The target was a bacterial Bro-N domain-containing protein.

Target sequence: MTNSIQIFNNPEFGNIRTLTEEDGTILFCEKDVAEALGYADTVNALKQHCRGVVKRHLIDSLGRTPEATFISEPDIYRLICASRLPSAQKFERWVFEEVLPASPSWQ

Starting minibinder sequence: SKFGLEIRFLGHQLMRRRPKLFKKIVEEGDKKYADEMIDFFIEYLKKNGFDVDEKEFRKKIRKNWRYTVRELRRIAKKYREKQ

All structures and binding outcomes here were predicted by computation, and none was measured.

The first candidate carried E6M in the binder's first helix, a mutation predicted to be harmless but no improvement. Glu6 had only grazed the target's Tyr77, and methionine did the same. With so little contact, the choice between a charged and a hydrophobic side chain apparently mattered little. The starting design remained the baseline.

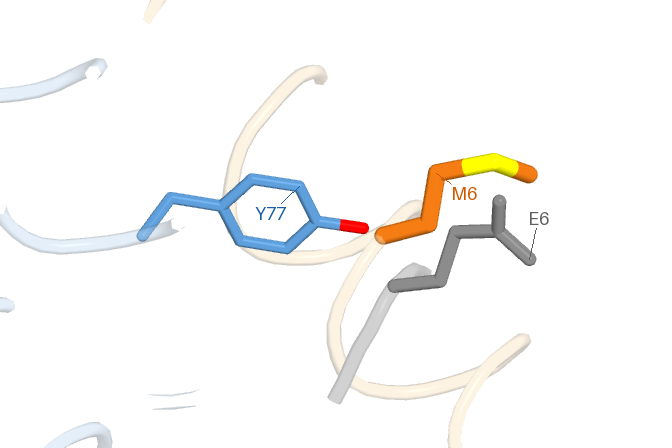
E6M is shown beside target Tyr77, with the old side chain in gray, the new one in orange and the target in blue. In every panel, a dashed line is a polar contact in that particular model; the discussion ignores those that don't recur across predictions.

N48H, in the third helix, was predicted to be neutral, and the baseline stood. Like asparagine, histidine rested against target Pro74, while its backbone formed a hydrogen bond to target Arg78. A backbone bond needs no particular side chain, which may explain the tolerance.

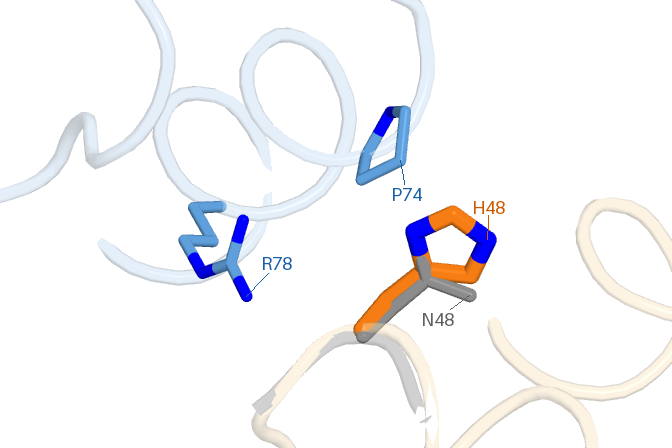
The binder's N48H is shown with target Pro74 and Arg78.

F50V, in the loop after the third helix, was predicted to be very harmful. Phe50 had lain against the target's Pro74, Tyr77 and Arg78, whereas the valine candidate could not be placed reliably on the target. A short, branched side chain probably could not cover the surface spanned by the aromatic ring.

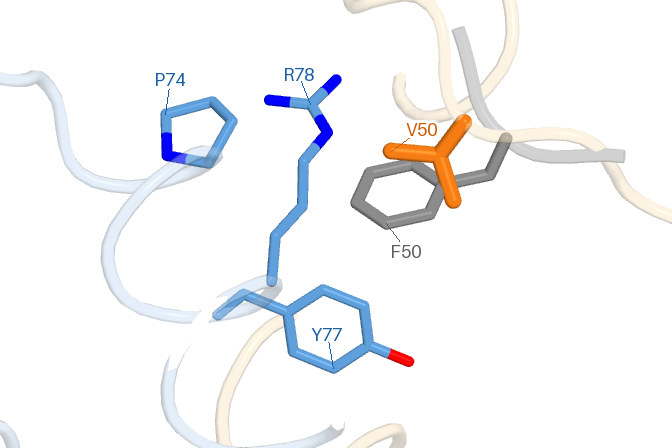
F50V appears with target Pro74, Tyr77 and Arg78.

The next candidate made the mutation F9I in the first helix, and the predicted harm was severe. Phe9 had nestled among target Glu73, Pro74, Tyr77 and Phe96. With isoleucine, no dependable binding arrangement emerged. Both side chains are hydrophobic, so the ring's reach and flat shape seemed to matter beyond simply excluding water.

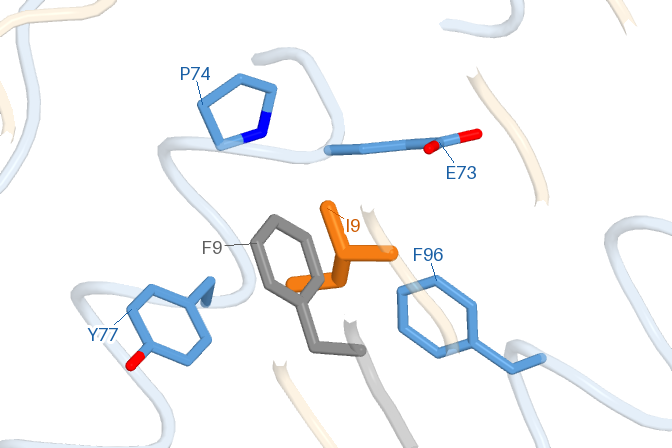
F9I is drawn among target Glu73, Pro74, Tyr77 and Phe96.

Pairing F9I with Y79F, in the fourth helix, was also predicted to be very harmful. Tyr79 had only brushed target Trp106 and Gln107, and the new complex was too uncertain for its contacts to be read. F9I alone had already caused this kind of failure, and removing the tyrosine hydroxyl did not rescue it.

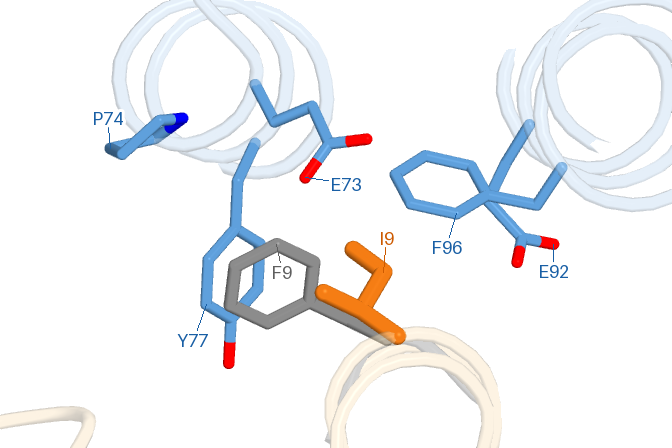
The F9I mutation of this pair is shown with target Glu73, Pro74, Tyr77, Glu92 and Phe96.

F57K and Y79K, both in the fourth helix, were together predicted to be helpful. Binder position 57 had no consistent contact with the target before or after. Lys79 settled against target Trp106, which tyrosine had only skimmed. Lysine's long chain and positive charge can suit an aromatic face, and the added charge may have complemented the target's acidic residues, but neither mutation was tested alone. Both entered the baseline.

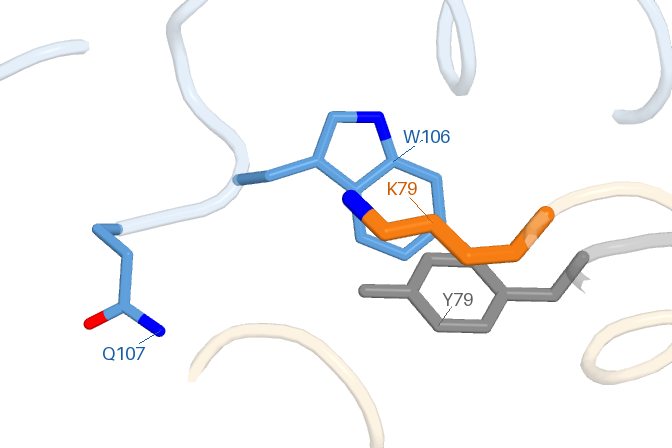
Y79K is shown beside target Trp106 and Gln107.

On that background, R8A with I75M was predicted to help. Arg8 had leaned on target Glu92 and formed a salt bridge with it, while alanine kept only a faint contact. Met75 just reached target Glu97, where isoleucine had made no lasting contact, and the binder's Leu5 lost its packing against target Tyr77. These contacts did not readily explain the gain, though they suggested that the salt bridge was dispensable. This candidate became the baseline.

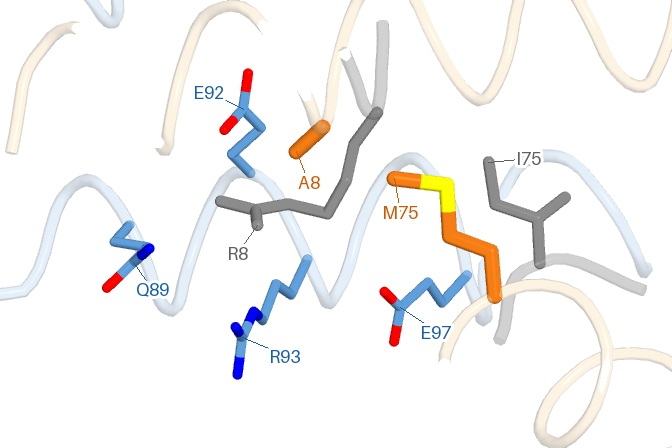
R8A and I75M appear with target Gln89, Glu92, Arg93 and Glu97.

L5P was then combined with the reversion A8R, with a harmful predicted result. Leu5 had contacted target Ile80, Gln89 and Glu92, and proline no longer reached Ile80. Arg8 regained its salt bridge to Glu92 but sat close to the target's like-charged Arg93. Elsewhere, binder Glu6 and Lys82 gained packing, while binder Arg74 lost its salt bridge to target Glu97. Lost hydrophobic contact, proline's tendency to disturb helices and charge repulsion could each have contributed. Neither mutation was kept.

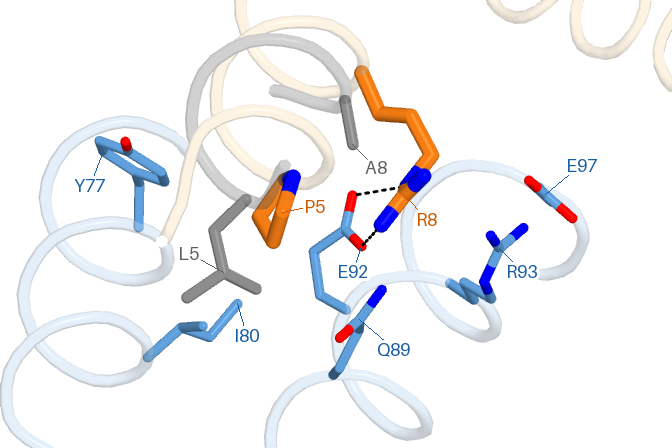
L5P and A8R are drawn with target Tyr77, Ile80, Gln89, Glu92, Arg93 and Glu97.

A candidate bearing Q13M and N48M was predicted to be highly harmful. Gln13 had hydrogen-bonded to target Glu73, whereas Met13 lay against target Phe96. Met48 preserved the contacts of asparagine. Despite new hydrogen bonds elsewhere, binder Phe9 lost contact with target Glu73, Phe50 with target Pro74, and Arg74 its salt bridge to target Glu97. Since position 48 had tolerated histidine, the missing glutamine bond was the likelier cause, although the pair left that unproven.

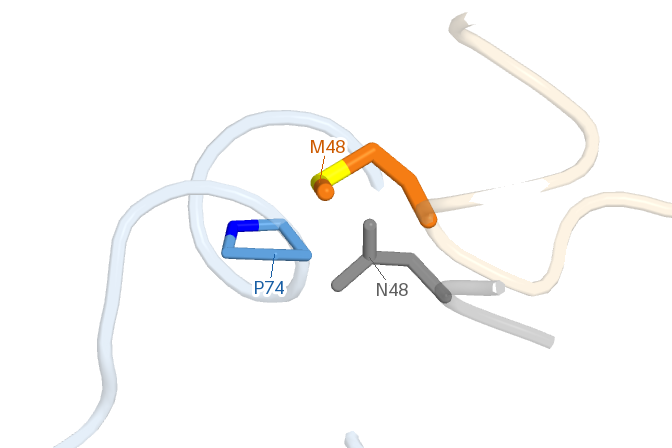
N48M is shown next to target Pro74.

For A8L with F9M, the prediction was again one of great harm. Leu8 added packing against target Glu92 and Arg93. Met9 still met target Tyr77 and Phe96 but gave up Glu73 and Pro74, and binder Lys78 stopped packing against target Glu97. The result fitted a need for phenylalanine's shape at position 9, though leucine could have shared the blame.

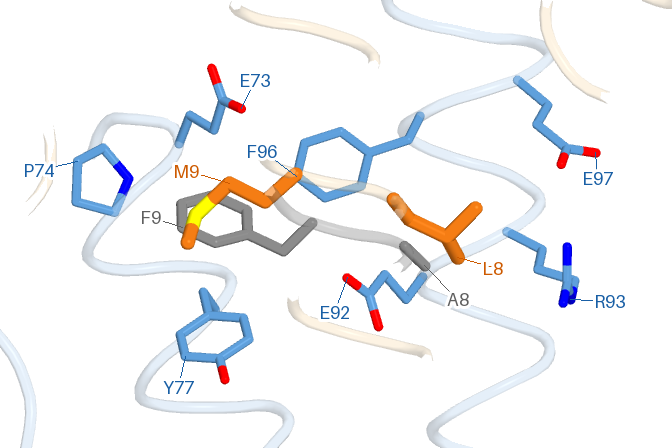
F9M and A8L appear among target Glu73, Pro74, Tyr77, Glu92, Arg93, Phe96 and Glu97.

F50Y added one hydroxyl to the binder's loop and was predicted to be very harmful. Tyrosine kept the packing against target Pro74, Tyr77 and Arg78 and even hydrogen-bonded to the Pro74 backbone. Binder Phe9 gained a backbone bond to target Glu92 but lost contact with Glu73, and binder Lys78 lost its packing against target Glu97. Accommodating a polar group may have cost hydration or shifted the interface, but the contacts did not clearly account for so large a penalty.

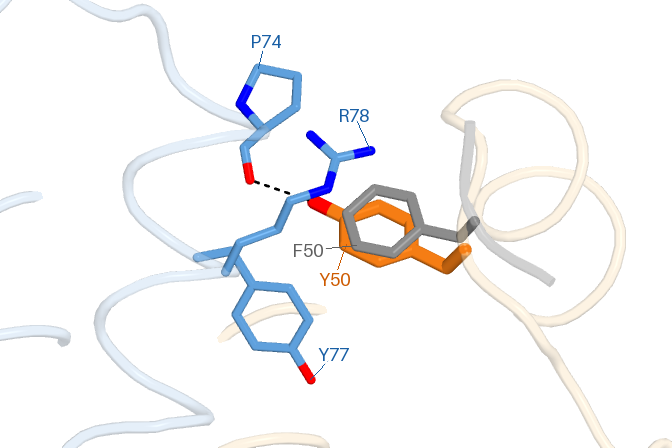
F50Y is drawn with target Pro74, Tyr77 and Arg78.

The first-helix mutation H12V was predicted to do harm. In the baseline, His12 lay against target Phe96 and Glu97. Valine held on to Phe96 but traded Glu97 for Trp106. A polar ring may have suited this mixed aromatic and acidic surface better, and valine's branching near the backbone is generally unfavorable in a helix.

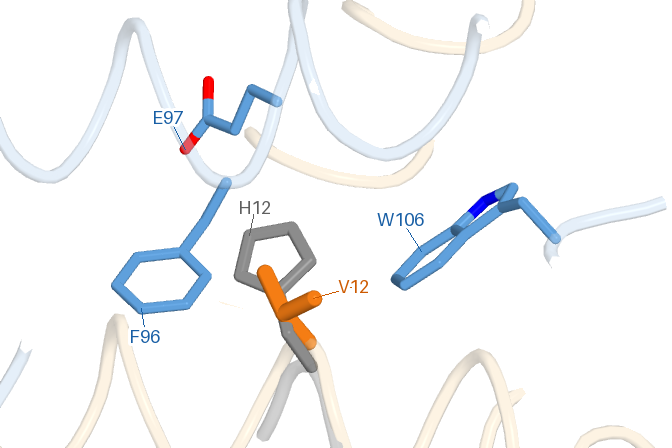
H12V is shown with target Phe96, Glu97 and Trp106.

Two charge reversals, K2D and E71R, came next and were predicted to be harmful. Lys2 had lightly touched target Cys81, and Glu71 had formed a salt bridge with target Arg93. Neither replacement maintained a target contact. The salt bridges from binder Arg74 and Lys78 to target Glu97 and Glu98 also disappeared. Disrupted charge pairing along the fourth helix was a plausible explanation, although an effect of K2D could not be excluded.

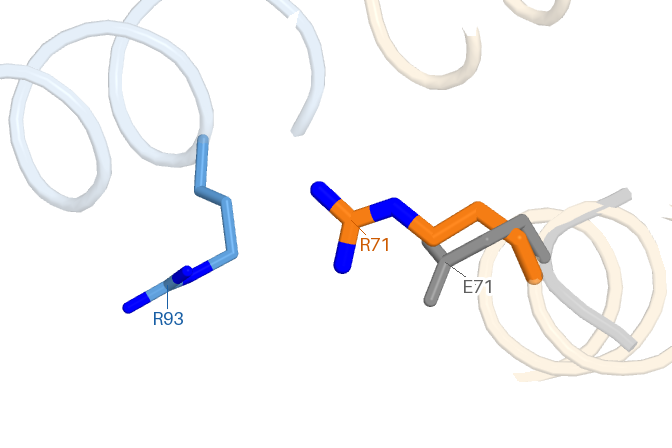
E71R appears with target Arg93.

Combining F9W with R74H brought severe predicted harm. Tryptophan retained contact with target Pro74, Tyr77 and Phe96 but lost Glu73. Arg74 had lain against target Arg93, despite their like charges, and formed a salt bridge with Glu97, whereas histidine scarcely reached either. Binder Lys78 also lost its bridge to target Glu98. An oversized ring at position 9, weaker charge pairing, or both could have been responsible.

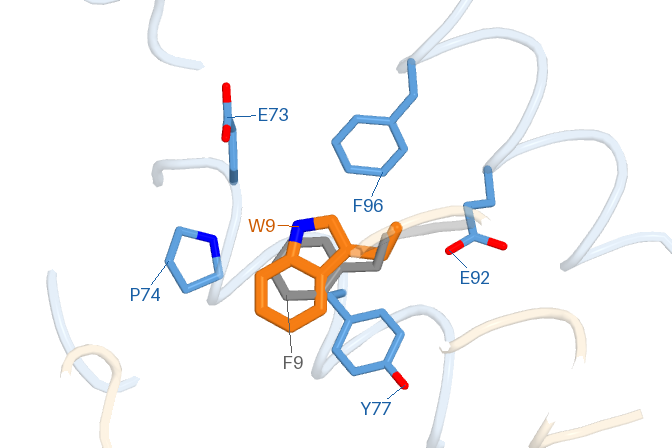
F9W is drawn among target Glu73, Pro74, Tyr77, Glu92 and Phe96.

R74E and K82L, both in the fourth helix, were predicted to be harmful as a pair. Glu74 made no stable target contact, so it forfeited the bridge to target Glu97 without gaining one to Arg93. Leu82 rested against target Glu97 and Glu98, where lysine had contacted only Glu98. Removing positive charge opposite these acidic residues probably outweighed the added packing.

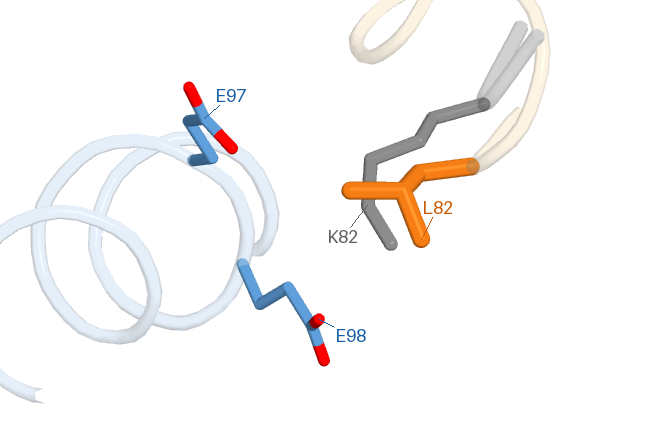
K82L is shown beside target Glu97 and Glu98.

With L5F, in the first helix, the predicted effect was harmful. Phenylalanine kept leucine's contacts with target Ile80, Gln89 and Glu92 and added Ala88. The contacts alone did not explain the decline, though the larger, rigid ring may have fitted this patch less comfortably. Leucine stayed in the baseline.

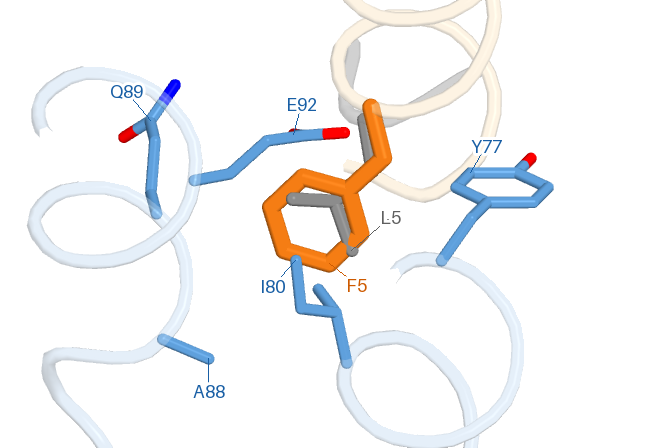
L5F appears with target Ile80, Ala88, Gln89 and Glu92.

G4Q, near the beginning of the first helix, was predicted to be helpful. Gly4 had made no persistent contact, and glutamine only grazed target Gln89. So light a touch seemed insufficient to explain the gain. Replacing flexible glycine may instead have steadied the helix carrying the binder's Leu5 and Phe9. The mutation was kept.

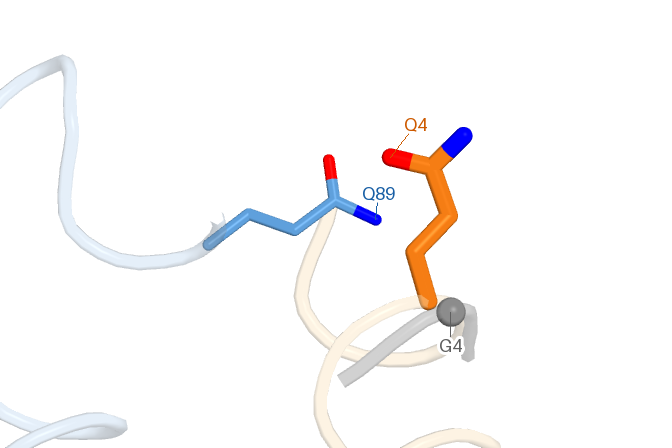
G4Q is shown near target Gln89.

That candidate was the best overall. It carried G4Q, R8A, F57K, I75M and Y79K, had a confidently modelled interface, and was predicted to be far better than the starting design.

Final sequence: SKFQLEIAFLGHQLMRRRPKLFKKIVEEGDKKYADEMIDFFIEYLKKNGFDVDEKEKRKKIRKNWRYTVRELRRMAKKKREKQ

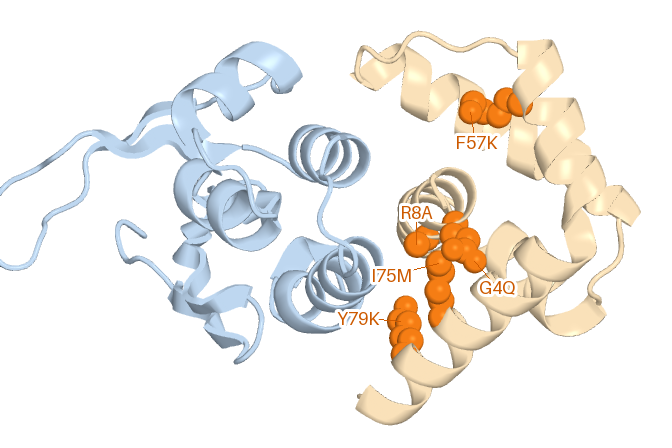
The whole final complex is shown with the target in pale blue, the binder in pale orange and the side chains that differ from the start as orange spheres.

Against this target, the predictions favored phenylalanine at binder positions 9 and 50, both covering the surface around target Pro74 and Tyr77. Along the first helix, they favored leucine at 5 against target Ile80, histidine at 12 against Phe96, and glutamine over glycine at 4. Binder Gln13 and Arg16 supplied polar partners for target Glu73, while the backbone at 48 and 49 bonded to target Arg78 and Arg51. On the fourth helix, the preferred pattern was complementary charge, with Glu71 facing target Arg93, and Arg74, Lys78 and Lys82 facing target Glu97 and Glu98. Support for that pattern came only from paired mutations, as did the case for Gln13, Ala8, Met75, Lys57 and Lys79.

The predictions argued against replacing either central phenylalanine, even with another aromatic residue, against proline or a bulky ring at position 5, and against removing the polar and charged partners of target Glu73, Arg93, Glu97 and Glu98. Binder positions 6 and 48 each tolerated a substitution, but elsewhere an extra contact or hydrogen bond was no assurance of better predicted binding.